# Recognition of a YtkA-like domain by a nanobody

The nanobody covered a patch of strands and loops on its target, a YtkA-like domain-containing protein. Hydrophobic side chains lay there among glutamines, histidines and acidic groups, beside a loop presenting proline and alanine.

Target sequence: MSDRTLMLTLAVATSLVGCSAEEARPMPEPQAVTSQAGGFHVQWQPSVAPLPLNESFDATLWLKTSADGTPIEGARLSIDCRMPAHRHGMLQEVEVTDEGQGRYRVLGLLCHMVGHWVLHVDLTRGAVTERAQFDLIVE

Starting nanobody: EVQLVESGGGLVQPGGSLRLSCAASGGSISTNAMGWFRQAPGKEREFVAAIIVSLGRTAYADSVKGRFTISADNSKNTAYLQMNSLKPEDTAVYYCAKRNSGDYADWGQGTLVTVSS

The predicted pose of the binder on its target:
């Protein structure tokens, strides 16, 4: 099988990692990390690359338990993007939608300054909150 | 805790170049982010540049864009700051720093760069 069912057309394979329709070019690379305490694994993919300066954008997250890879559904998530060099967070709130199978849509991310940002993904289950972080660049 | 040691600072004329190095031990430069900051006498420490080594992505302060380049060599566990077209206002103590979780928490002792005729 060629690495390209290309000539066939088939832009088909909408596979999992849950890609939404993409308008910007090029498609951003997804990143994955394990949470700081090791309890969950998260993959993140913004809707656009490079990340826009002072313009709202969306993202998709995929959460799963580190122990056995089970998708985490019904998660209580708190999402924030902060600049570690400036101790500043986003100027607006995000909206998070659980899309099932461990996939979450995040609407309204906004990075208003050029530089190094950190996306904070806080997962609360019961009385315990656990954090995963991604380093980001806004140019 | 990651130990960071800067080197390469010195006295240079305006328009000159210097290359700073930041050798890390006790942890890998390829996790999370590495950054360079500087502090001029009487001023607050300011951001200069950052690199996310695993992604090859960089960020720069506006004051140094086009003149400074941050890079990393994983095999030597070392980050670099190439400083070209230096100006007197670049005079400062330059610090390298590493982010592991939270904010930048591991810092070098600093290396002095003086740009003067």
């Amino acid at each position: 099988m060629s690495d390209r069912t290309l000539m066939l057309t088939l832009a088909v394979a909408t596979s999992l990692v849950g890609c939404s329709a993409e308008e910007a070019r090029p498609m951003p690379e997804p990143q994955a990390v394990t949470s700081q305490a090791g309890g969950f694994h998260v993959q993140w993919q913004p809707s656009v690359a490079p990340l826009p300066l002072n313009e709202s954008f969306d993202a998709t997250l995929w959460l799963k338990t580190s122990a056995d890879g089970t998708p985490i559904e019904g998660a209580r998530l708190s999402i924030d993007c902060r600049m570690p060099a400036h101790r500043h967070g986003m100027l607006q709130e995000v909206e998070v939608t659980d899309e099932g199978q461990g996939r979450y849509r995040v609407l309204g991310l906004l990075c208003h300054m050029v530089g190094h940002w950190v996306l904070h993904v806080d997962l609360t289950r019961g009385a315990v909150t656990e954090r995963a972080q991604f380093d980001l660049i806004v140019e | 805790e990651v130990q960071l040691v800067e080197s390469g600072g010195g006295l240079v004329q305006p328009g000159g170049s210097l290359r700073l190095s930041c050798a890390a031990s006790g942890g890998s430069i390829s996790t999370n982010a590495m950054g360079w900051f500087r502090q001029a006498p009487g001023k607050e420490r300011e951001f200069v540049a950052a690199i996310i080594v695993s992604l090859g992505r960089t960020a720069y302060a506006d004051s140094v864009k086009g003149r400074f380049t941050i890079s990393a060599d994983n095999s030597k566990n070392t980050a670099y700051l190439q400083m070209n077209s230096l100006k007197p206002e670049d005079t400062a103590v330059y610090y390298c720093a590493k982010r592991n979780s939270g904010d930048y928490a591991d810092w070098g002792q600093g290396t002095l760069v003086t740009v003067s005729s």

All structures and outcomes here were predicted by computer, and none was measured. Numbering runs sequentially along each chain, without an antibody scheme.

Initially, the binder's CDR2 loop lay against target residues Asp135 to Glu139, CDR3 reached the target's Pro84, His116 and Gln133, and framework phenylalanines met its Ala85. Each variant was compared with the parent sequence, the best design up to that point, and swaps were carried forward only if they improved on it.

## Asn32Gly

Asn32, in the binder's CDR1, formed a hydrogen bond with target Asp135. Bearing Asn32Gly, the binder was predicted to bind far less strongly. No reliable binding geometry emerged, perhaps because the surrounding loops needed a side chain here for support.

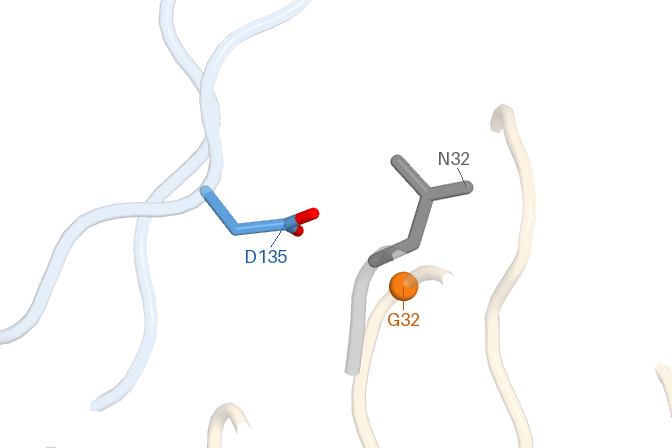
Asn32Gly beside target Asp135, with the old side chain in gray, the new residue in orange and the target's residues in blue. In every panel, a dashed line is a polar contact in that particular model; the discussion ignores those that don't recur across predictions.

## Asn32Trp

The same asparagine, partner to target Asp135, became tryptophan. Following this swap, the target was expected to be bound about as well as by the parent sequence. Trp32 found no lasting contact, binder Ser101 gained a backbone hydrogen bond to target Gln133, and binder Leu55 left target Gln31. The asparagine's hydrogen bond thus seemed dispensable.

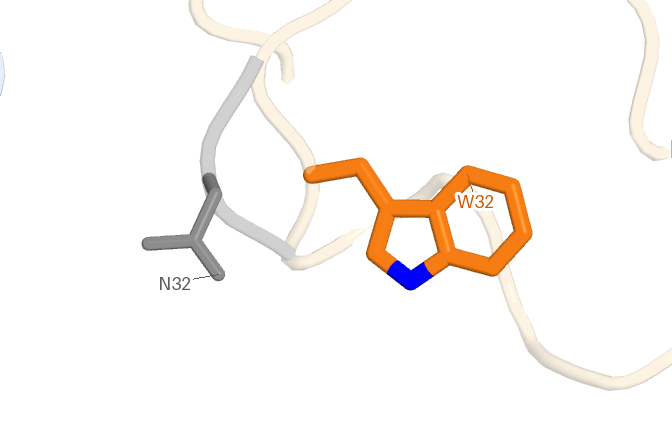
Asn32Trp, with the old binder laid onto the new pose and no target residue near enough to draw.

## Arg99Gly/Asp103Gly

In CDR3, Arg99 lay against the target's Pro84 and Val118, hydrogen-bonded to its Gln133 and formed a salt bridge with its Asp135. Binder Asp103 also touched Pro84. Both became glycine, and the modelled grip was thereby greatly loosened. The binder could not be placed reliably. Added loop flexibility was a possible cause, though neither swap could be blamed alone.

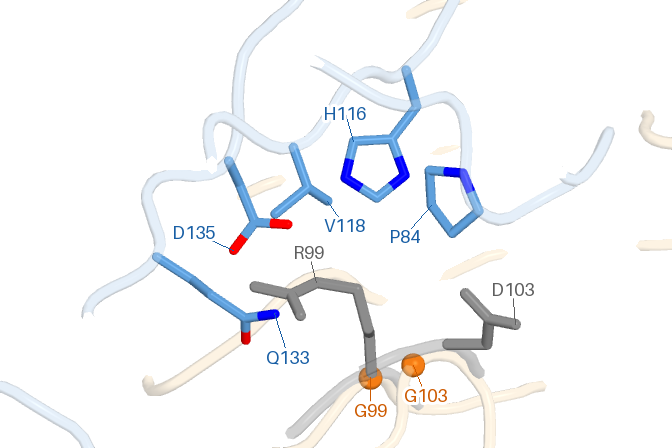
Arg99Gly/Asp103Gly laid onto the earlier pose, with target Pro84, His116, Val118, Gln133 and Asp135.

## Gly102Ile

Gly102 in CDR3 made a backbone hydrogen bond to target Gln133. The computed outcome of Gly102Ile was a large loss of engagement. The complex was poorly defined, possibly because a branched side chain restricted a backbone shape available to glycine.

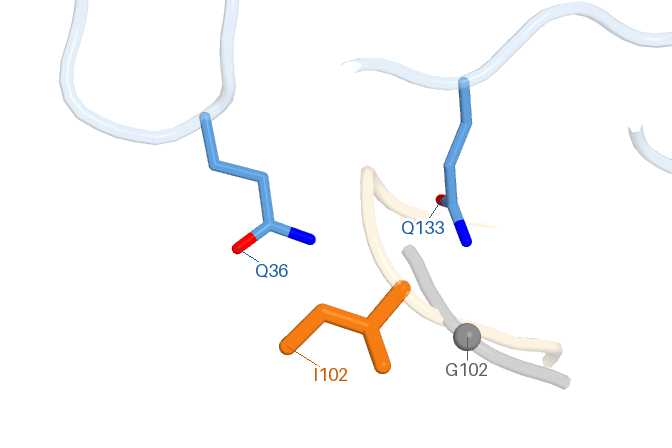
Gly102Ile near target Gln36 and Gln133.

## Ile52Leu/Ala59Met

In CDR2, Ile52 rested on target Asp135, Leu136 and Ile137, and Ala59 on target Gly115 and Ile137. In the model, Ile52Leu/Ala59Met appeared to leave the binder much worse at binding. No dependable complex resulted. Both replacements were hydrophobic, so altered branching or added length probably spoiled a close fit.

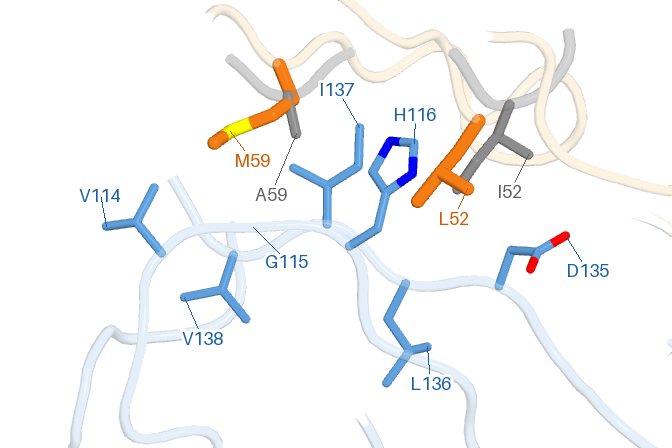
Ile52Leu/Ala59Met among target residues including Gly115, Asp135, Leu136 and Ile137.

## Ala33Thr/Ile52Ala

Ala33 in CDR1 grazed target His116 and Asp135, while binder Ile52 covered the target strand from Asp135 to Ile137. With Ala33Thr/Ile52Ala, the binder was predicted to bind much more weakly. Its placement was uncertain. Alanine may have left a cavity, or threonine may have crowded its neighbours.

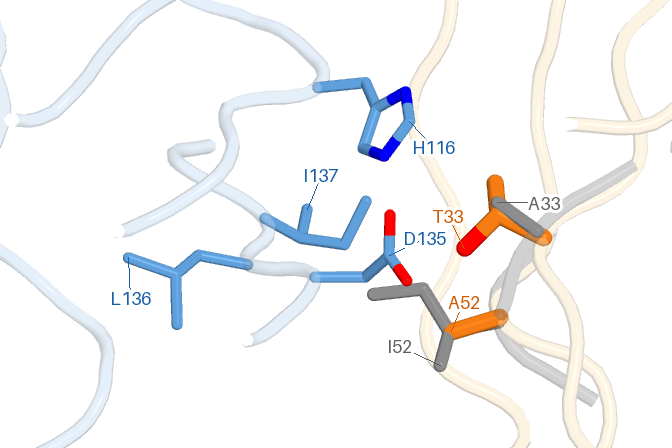
Ala33Thr/Ile52Ala laid onto the earlier pose, with target His116, Asp135, Leu136 and Ile137.

## Leu55Ser

Leu55 in CDR2 leaned on target Gln31. Following Leu55Ser, the target was expected to be bound far less well than by the parent sequence. New contacts could not be assigned, but serine was plausibly too short to reach the glutamine.

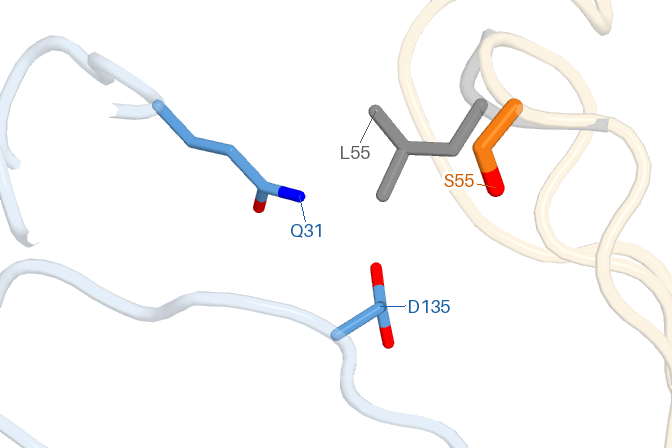
Leu55Ser near target Gln31 and Asp135.

## Asp103Tyr

Asp103, the CDR3 residue resting against target Pro84, was changed to tyrosine. The predicted grip was thereby sharply loosened. No trustworthy arrangement was found. The ring may have been too bulky, or the lost negative charge may have complemented the target's nearby Arg82 and Arg87.

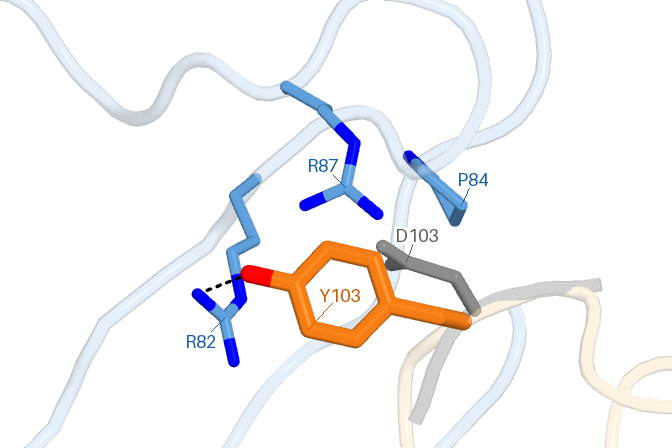
Asp103Tyr with target Arg82, Pro84 and Arg87.

## Asp103Ser

Serine replaced the same aspartate beside target Pro84. The modelled outcome for engagement was a heavy loss, with the geometry unresolved. Since small and large replacements fared alike, loss of the carboxylate was a likelier explanation than crowding.

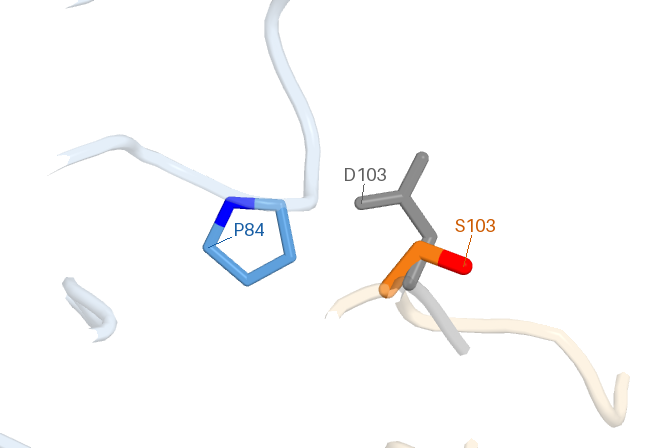
Asp103Ser beside target Pro84.

## Gly102Trp

Tryptophan replaced binder Gly102, whose backbone had bonded to target Gln133. In the model, this appeared to leave the binder far worse at binding, without a settled position. Together with the isoleucine result, it suggested that the site had little room or needed glycine's backbone freedom.

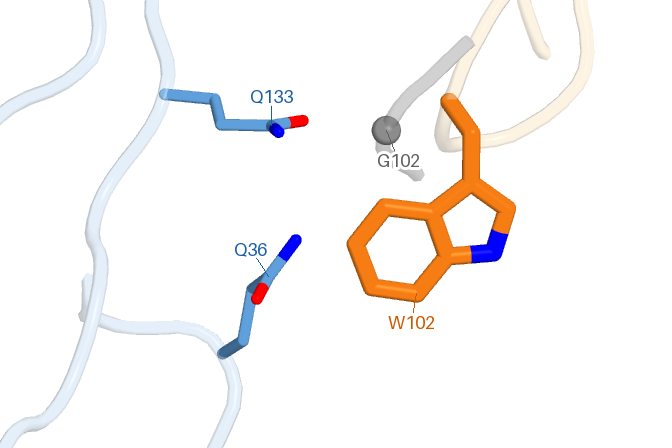
Gly102Trp near target Gln36 and Gln133.

## Asn32Gly/Thr58Ala

Binder Asn32 bonded to target Asp135, while Thr58 in CDR2 only brushed target Ile137 and Glu139. Bearing Asn32Gly/Thr58Ala, the binder was predicted to bind far less strongly, and its contacts could not be established. Asn32Gly alone had been similarly costly, so little could be inferred about the alanine.

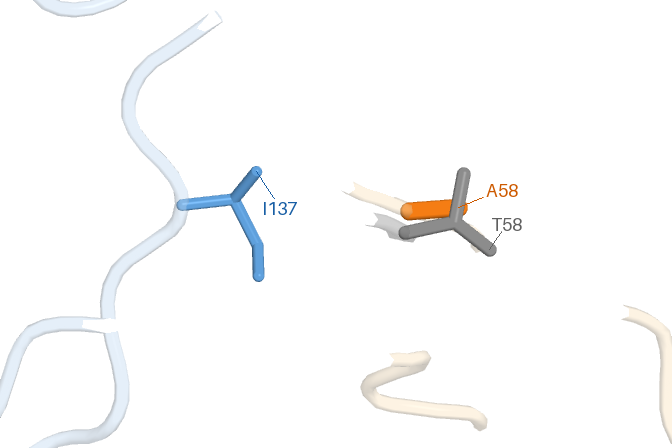
The Thr58Ala swap beside target Ile137.

## Asn32Tyr/Arg99Tyr

Binder Asn32 and Arg99 both engaged target Asp135, and the arginine also reached target Pro84, Val118 and Gln133. After both became tyrosine, the target was expected to be bound much more weakly than by the parent sequence. No credible complex emerged. Two rings may have been too much for this shared space.

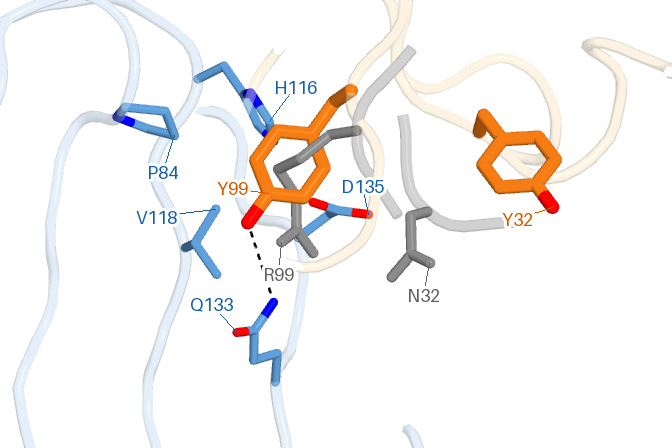
Asn32Tyr/Arg99Tyr with target Pro84, His116, Val118, Gln133 and Asp135.

## Asn32Gly/Arg99Pro

The same partners of target Asp135 were changed to glycine and proline. The computed grip stayed about as it was.

Gly32 skimmed Asp135, and Pro99 settled against target His116, as did binder Ala33. Binder Phe47 shifted from target Ala85 to Gly115, and binder Tyr104 picked up Ala85. The binder's Ala50 and Asp103 left His116 and Pro84, respectively. Because Asn32Gly alone had been so damaging, replacing the arginine apparently allowed a seating that tolerated glycine.

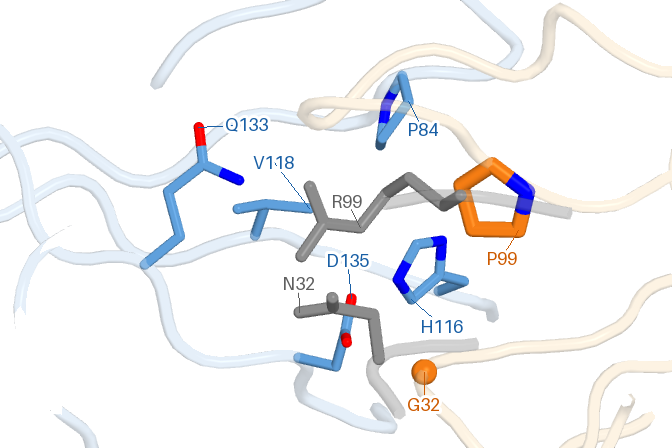
Asn32Gly/Arg99Pro with target Pro84, His116, Val118, Gln133 and Asp135.

## Thr58Val/Tyr104Phe

Binder Thr58 lightly touched target Ile137 and Glu139. Tyr104 in CDR3 lay against target Pro84 and His116, hydrogen-bonding to the latter. In the model, Thr58Val/Tyr104Phe appeared to leave binding roughly unchanged.

Phe104 kept the ring contacts without the hydrogen bond, and Val58 grazed Ile137. Binder Ala33 gained contact with His116 and a backbone hydrogen bond to target Asp135, while binder Arg99 and Asp103 left Pro84. The ring probably mattered more than its hydroxyl.

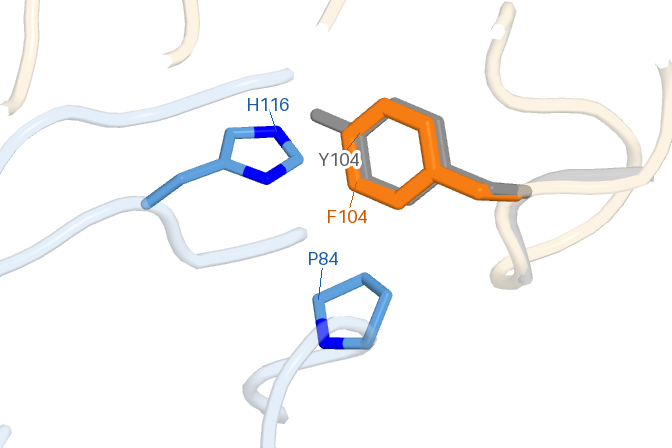
Tyr104Phe with target Pro84 and His116, the old binder laid onto the new pose.

## Leu55Gln/Arg99Ser

Binder Leu55 touched target Gln31, and binder Arg99 spanned target Pro84, Val118, Gln133 and Asp135. Bearing Leu55Gln/Arg99Ser, the binder was predicted to bind more strongly, and it became the parent sequence.

Gln55 hydrogen-bonded to Gln31, whereas Ser99 merely brushed target His116. The rearrangement seen with Pro99 recurred: binder Ala33, Phe47 and Tyr104 gained target His116, Gly115 and Ala85, respectively, while binder Phe47, Ala50 and Asp103 released Ala85, His116 and Pro84. The new hydrogen bond and seating may have outweighed the lost salt bridge, but neither swap was tested alone.

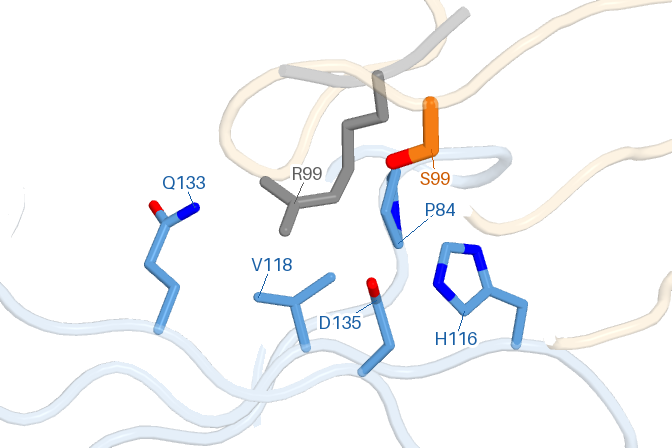
The Arg99Ser swap with target Pro84, His116, Val118, Gln133 and Asp135.

## Ala50Met

In the new parent sequence, Ala50 of CDR2 made only glancing contact with target His116 and Ile137. Following Ala50Met, the target was expected to be bound far less well. The binder had no reliable placement, suggesting that the gap above alanine was too small for methionine.

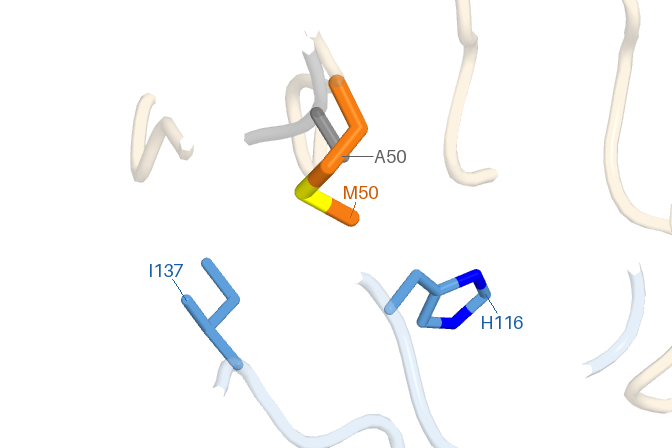
Ala50Met near target His116 and Ile137.

## Asn32Gly alongside Gln55 and Ser99

Binder Asn32, which now had no persistent target contact, was again changed to glycine. The predicted grip was thereby tightened, and the swap was kept.

Gly32 grazed target Asp135, and binder Gln55 gained a hydrogen bond to that residue's backbone. Removing the asparagine side chain may have cleared the glutamine's approach. The same swap thus had opposite effects in different surroundings.

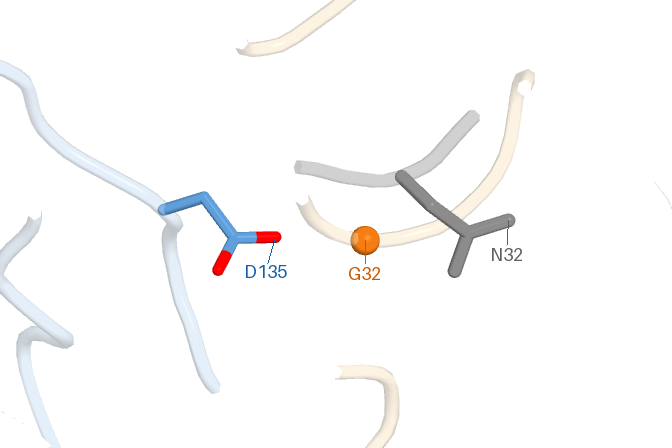
Asn32Gly beside target Asp135.

## Thr58Tyr/Ser101Asn

Binder Thr58 skimmed target Ile137 and Glu139, and Ser101 in CDR3 only just reached target Gln133. The computed outcome of Thr58Tyr/Ser101Asn for engagement was an improvement, and both swaps were retained.

Tyr58 remained as peripheral as threonine, while Asn101 made a backbone hydrogen bond to Gln133. A better-positioned CDR3 backbone was a plausible reason, although the two contributions could not be separated.

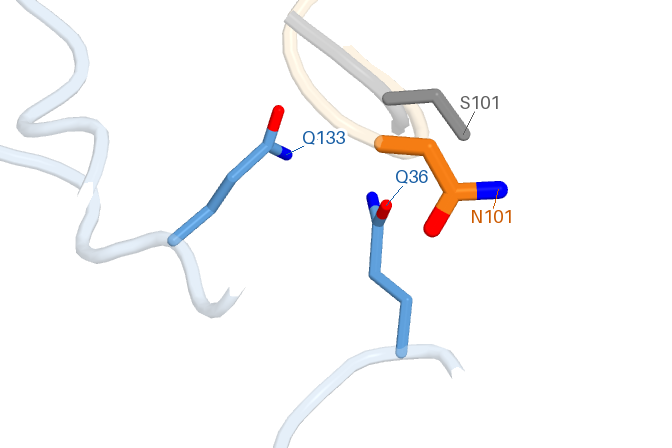
The Ser101Asn swap near target Gln36 and Gln133.

## What the predictions favored

The best design carried Asn32Gly/Leu55Gln/Thr58Tyr/Arg99Ser/Ser101Asn. It was predicted to bind far better than the starting nanobody, with a confidently modelled interface.

Final nanobody: EVQLVESGGGLVQPGGSLRLSCAASGGSISTGAMGWFRQAPGKEREFVAAIIVSQGRYAYADSVKGRFTISADNSKNTAYLQMNSLKPEDTAVYYCAKSNNGDYADWGQGTLVTVSS

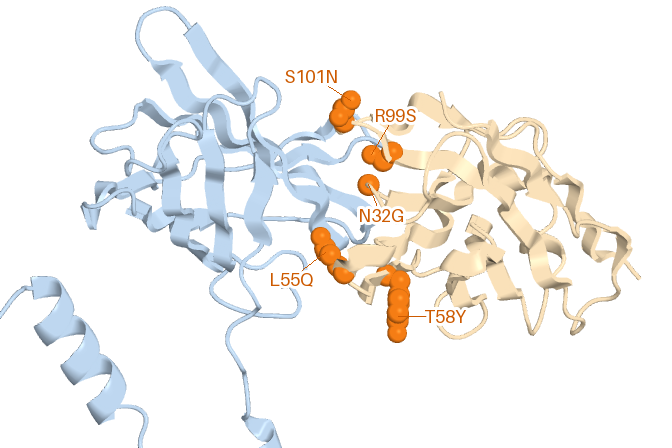
The final complex, with the target in pale blue, the binder in pale orange and side chains that differ from the start as orange spheres.

The predictions favored a closely fitted nonpolar centre: binder Ile52 and Ala59 around target Ile137, and small alanines at binder positions 33 and 50 near target His116. Aromatic rings at binder positions 37, 47 and 104 covered the target's Pro84, Ala85, Gly115 and His116.

Around this centre they favored polar partners, with binder Arg57 paired to target Glu139, binder Gln55 reaching target Gln31 and the Asp135 backbone, and the backbone of binder Asn101 meeting target Gln133. Glycine suited binder position 32 only where Arg99 had also been replaced, and position 58 accepted varied side chains.

The changes to avoid in the binder were bulk at positions 50 and 102, shortening residue 55 to serine, and replacing Asp103, at least in the backgrounds tested. Paired swaps also argued against disturbing Ile52 and its neighbours, or placing tyrosines at both 32 and 99.